Engineer: The target is an HPr domain-containing protein from Eubacteriales: MQSFKFIVKDPVGFHARPVSKLVQEALAFQSNITLKFFDTSVNLKSIFSVLALAVPTNSQIEIIVDGIDEASAIDHLKKILESL

The starting binder is a nanobody: QVQLQESGGGLEQAGDSLRLSCAASGLTFSNAIMGWFRQAPGKEREFVAYIELSDGSTYYTNSVKGRFTISRDNAKNTVYLQMNSLKPEDTAVYYCAREDYYRSGGRTSYDLYWGQGTQVTVSS

How does it sit?

Analyst: The prediction finds no reliable placement for it. All structures here, and all verdicts on whether binding rises, falls or holds, are computed rather than measured. Numbering runs sequentially along each chain, not by an antibody scheme, and swaps always refer to the binder.

Engineer: What does F29S+S104Y do?

Analyst: It is predicted to be tolerated, with no real gain. Removing an aromatic ring from CDR1 and adding one to CDR3 leaves the placement unresolved.

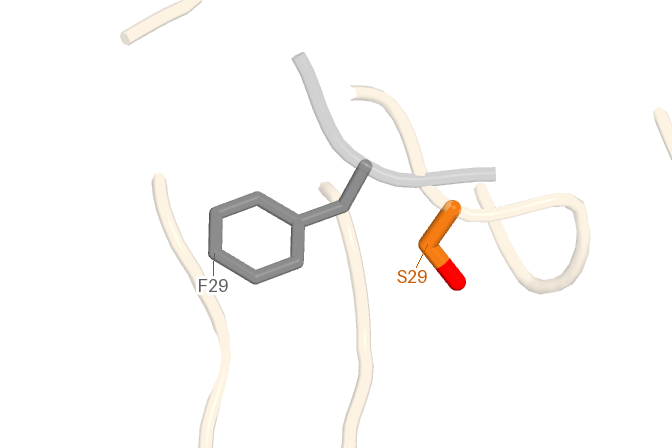
F29S, with no target residue near enough to draw; close-ups show old side chains in gray, new ones in orange and target residues in blue. Here and below, any dashes link polar atoms that lie close in one sampled model; some don't hold up in repeat predictions, and the text doesn't count them.

Engineer: And G35R+Y101M+Y110W?

Analyst: This mutant comes out behind in the prediction. It adds a long, charged side chain to CDR1 and replaces two CDR3 tyrosines, but with no dependable pose, contacts cannot say why it loses.

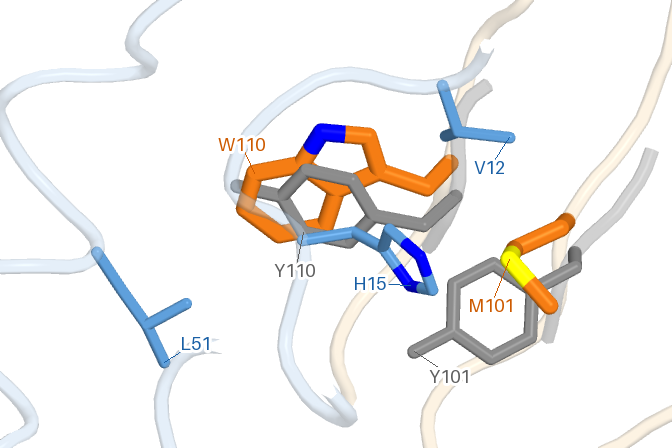
Y110W and Y101M with target Val12, His15 and Leu51, the old binder overlaid on the new pose.

Engineer: What about Y110T alone?

Analyst: It is computed to be about neutral. The small CDR3 threonine now rests against Leu27 on a target helix, but the starting design remains the best design so far.

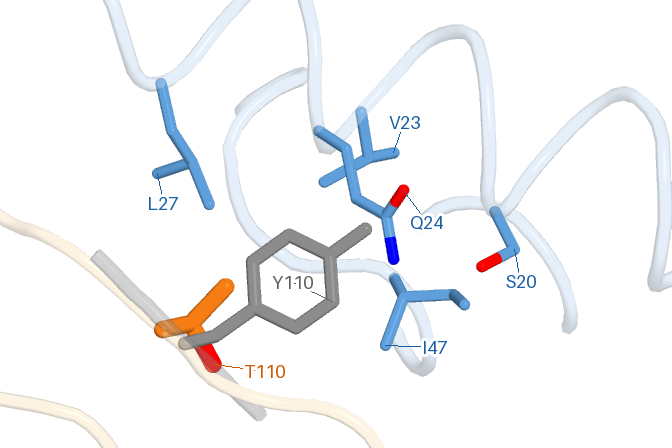
Y110T with target Ser20, Val23, Gln24, Leu27 and Ile47.

Engineer: How does E99V+Y101D+Y110M fare?

Analyst: It is computed to be unfavorable. These swaps move a negative charge along CDR3 and introduce two hydrophobic side chains. The binding mode stays uncertain, and so does the cause.

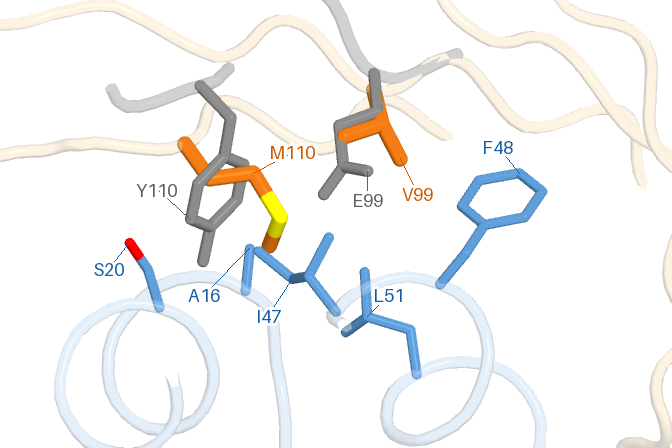
Y110M and E99V with target Ala16, Ile47, Phe48 and Leu51, the old binder overlaid on the new pose.

Engineer: And S109T+Y110W?

Analyst: The prediction puts it level with the start, so it is not kept. In CDR3, the broad tryptophan ring lies against target Asn43, Lys45 and Ser46, while Thr109 makes no lasting contact.

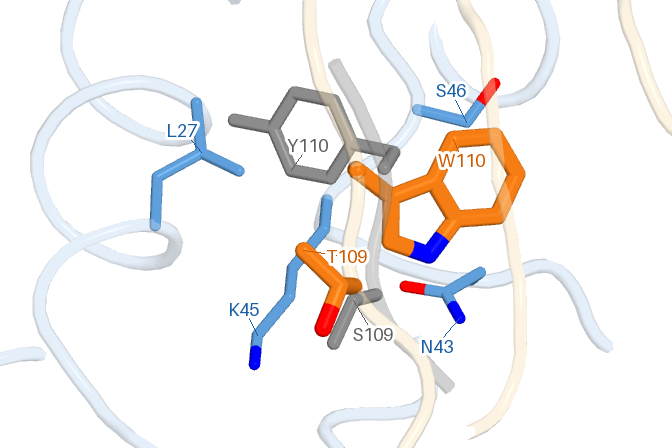
Y110W and S109T with target Leu27, Asn43, Lys45 and Ser46, the old binder overlaid on the new pose.

Engineer: What happens with E52R+S109T?

Analyst: It comes out ahead in the prediction and becomes the best design so far. The binder now has a defined pose, with Arg52 in CDR2 grazing target Ser49 and Thr109 still making no consistent contact. Trading an acid for a long hydrogen-bond donor may suit that serine, but neither swap is tested alone.

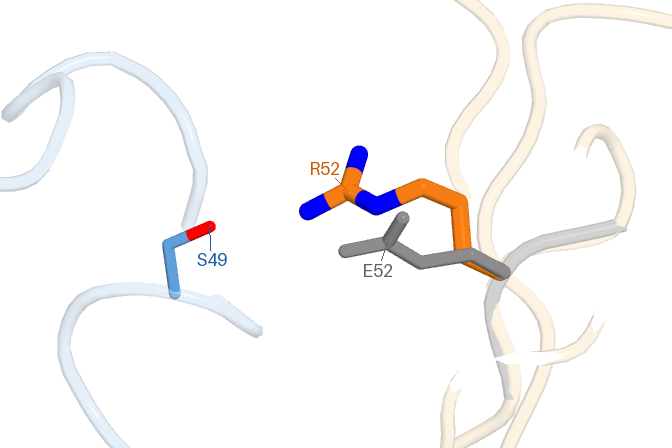
E52R with target Ser49, the old binder overlaid on the new pose.

Engineer: From there, G35P+Y110R?

Analyst: That is predicted to be severely damaging, and the pose dissolves. Beforehand, binder Gly35 brushes target Phe48, and binder Tyr110 hydrogen-bonds to target Asn43 while lying against it, Lys45 and Ser46. Proline may distort the backbone, or arginine may be repelled by the lysine; the mutant cannot separate these.

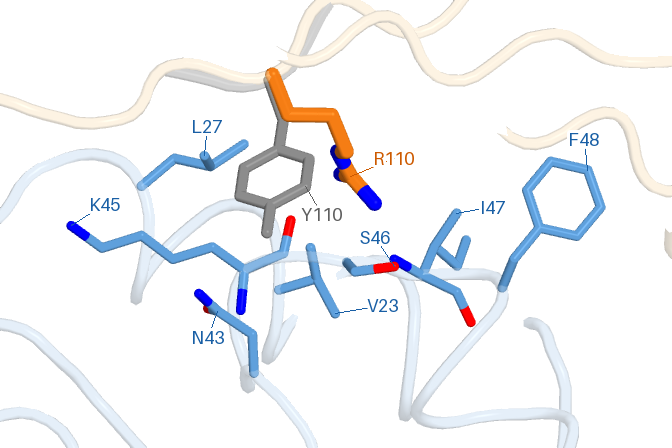
Y110R with target Leu27, Asn43, Lys45 and Ser46, the mutant overlaid on the earlier pose.

Engineer: How about Y101L+Y110T?

Analyst: The pair is computed to be favorable and is carried forward. Binder Leu101 just reaches target Asn43, where the tyrosine had no stable contact. Binder Thr110 gives up the hydrogen bond to Asn43, but nestles against target Leu27 and Lys45 and hydrogen-bonds to that lysine's backbone. A methyl and a hydroxyl plausibly suit this mixed patch, though Y110T alone is neutral in the starting design and the credit here stays shared.

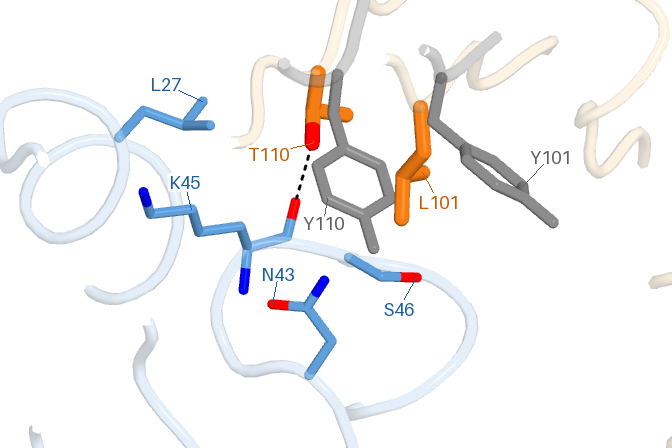
Y110T and Y101L with target Leu27, Asn43, Lys45 and Ser46.

Engineer: What of I33Y+G35M+R107I?

Analyst: It falls far behind in the prediction, with no trustworthy pose left. Before the swaps, binder Ile33 and, more faintly, Gly35 touch target Phe48, while Arg107 in CDR3 leans on target Gln30. Larger side chains may crowd the phenylalanine, and isoleucine lacks arginine's polar reach, but no single swap can be blamed.

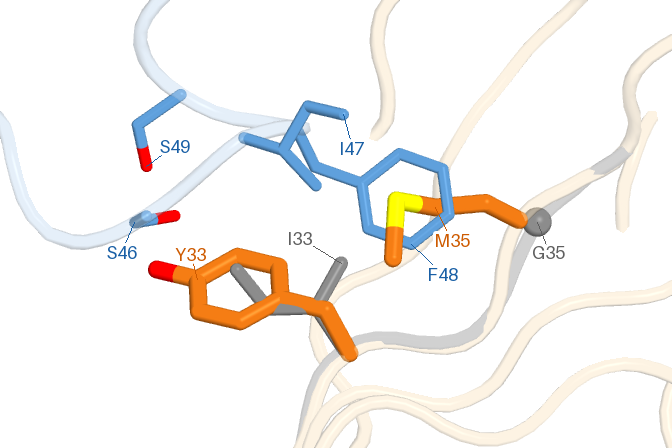
I33Y and G35M with target Ser46, Ile47, Phe48 and Ser49, the mutant overlaid on the earlier pose.

Engineer: And I33V by itself?

Analyst: It is computed to be unfavorable. Valine, one carbon smaller, still sits against target Phe48 as isoleucine does, so the contacts leave the loss unexplained.

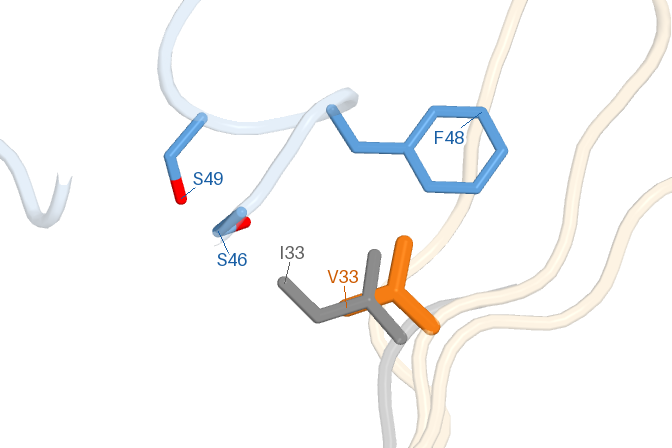
I33V with target Ser46, Phe48 and Ser49.

Engineer: What does D111K do?

Analyst: This swap is predicted to be advantageous and stays in. Neither side chain at this CDR3 position holds a contact with the target. The charge reversal might act through loop shape or longer-range electrostatics.

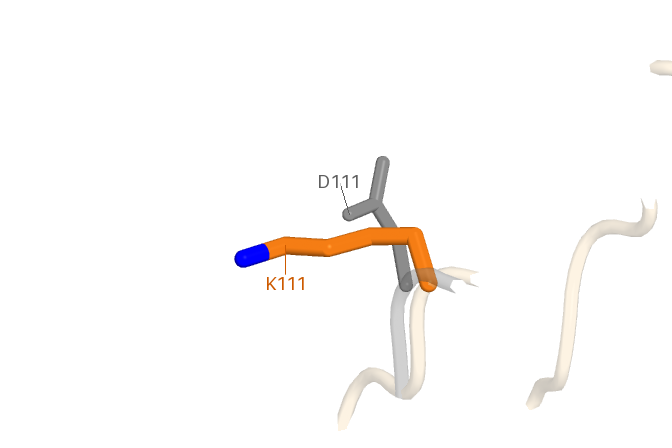
D111K, with no target residue near enough to draw.

Engineer: And S104Y alone?

Analyst: It comes out ahead in the prediction, giving a new best design so far. Neither serine nor tyrosine engages the target steadily, so any benefit is presumably indirect.

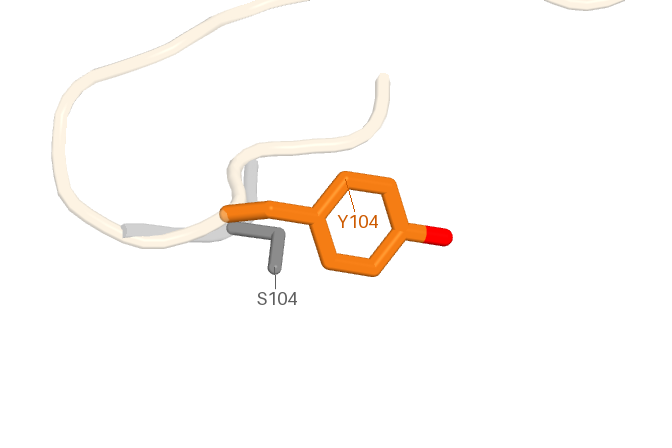
S104Y, with no target residue near enough to draw.

Engineer: Then F29S alone?

Analyst: It is predicted to be tolerated, without a gain, so binder Phe29 stays. This CDR1 position has no persistent target contact with either residue, which fits the lack of effect.

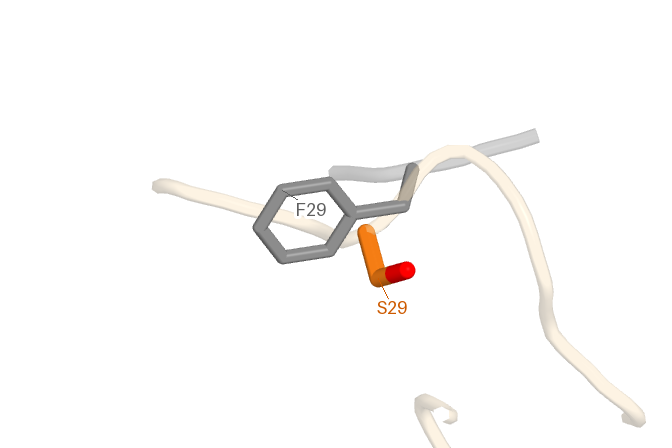
F29S, with no target residue near enough to draw.

Engineer: What about T28I+I33T+Y50F?

Analyst: Together they are computed to be favorable, and all three are kept. Binder position 28 remains out of contact, and Thr33 still meets target Phe48. Phe50 in CDR2, like the tyrosine before it, covers target Phe48 and Ala52, while binder Ala97 loses its contact with Phe48. Dropping a hydroxyl may suit that nonpolar helix face, but the gain cannot be assigned to one swap.

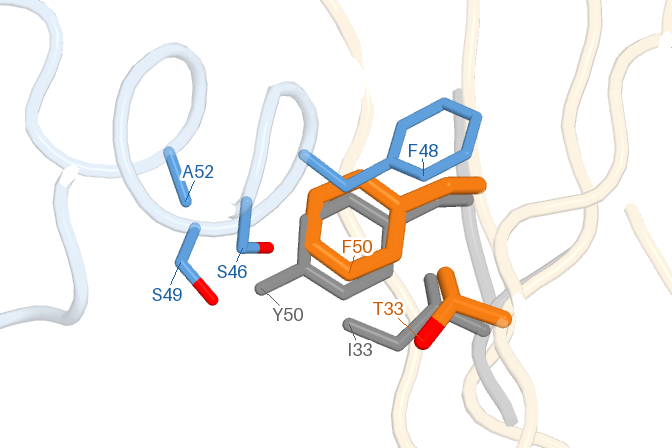
Y50F and I33T with target Ser46, Phe48, Ser49 and Ala52.

Engineer: How does L101R fare?

Analyst: It is predicted to be very damaging. The leucine's light touch on target Asn43 disappears, as do the hydrogen bonds from binder Arg107 to target Gln30 and from the backbone of binder Thr108 to target Asn32. That suggests arginine here displaces the neighboring stretch of CDR3.

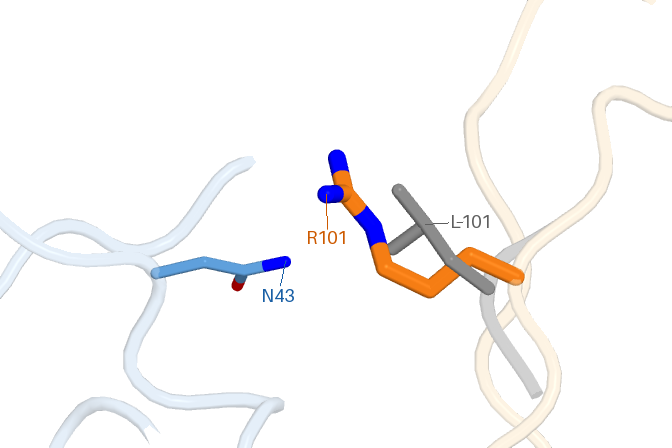
L101R with target Asn43.

Engineer: And T109E?

Analyst: It comes out far behind in the prediction. Binder Thr109 only skims target Leu27 and Lys45, whereas glutamate forms a salt bridge with that lysine. The contacts do not explain the drop, though shedding water from a charged group near the leucine could cost more than the bridge returns.

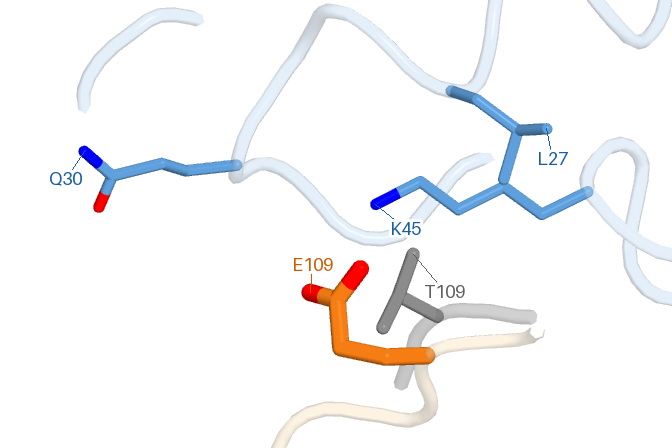
T109E with target Leu27, Gln30 and Lys45.

Engineer: Which design is best overall?

Analyst: The one carrying T28I+I33T+Y50F+E52R+Y101L+S104Y+S109T+Y110T+D111K, which is far ahead of the start in the prediction and has a confidently modelled interface: QVQLQESGGGLEQAGDSLRLSCAASGLIFSNATMGWFRQAPGKEREFVAFIRLSDGSTYYTNSVKGRFTISRDNAKNTVYLQMNSLKPEDTAVYYCAREDLYRYGGRTTTKLYWGQGTQVTVSS

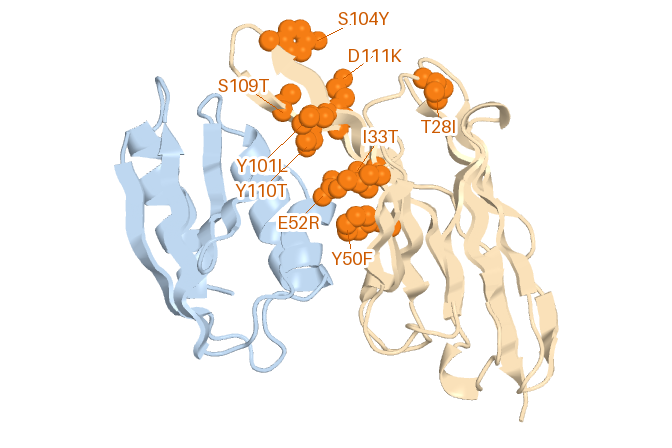
The final complex, with the target pale blue, the binder pale orange and side chains differing from the start as orange spheres.

Engineer: What does this target want from a binder?

Analyst: The predictions favor a largely aromatic cover over target Ile47, Phe48, Leu51 and Ala52. Binder framework residues Phe37 and Phe47 supply it with Phe50, helped by Thr33, Tyr59 and Leu112.

Around that patch, they favor well-placed polar partners. Binder Glu44 forms a salt bridge with target Arg17, Arg52 hydrogen-bonds to target Ser49, and Glu99 to target Ser46 and the Ile47 backbone. In CDR3, Arg107 bonds to target Gln30, the backbones of Gly106 and Thr108 to target Asn32, and the Thr108 backbone also to target Lys45. A small hydroxyl-bearing residue, Thr110, reaches that lysine's backbone. Away from direct contact, the predictions also prefer binder Tyr104 and Lys111.

They disfavor arginine at binder position 101, glutamate at 109 despite its salt bridge, and valine in place of isoleucine at 33. They also argue for keeping binder Gly35, beside target Phe48: every mutant replacing it falls behind, although each carries other swaps too.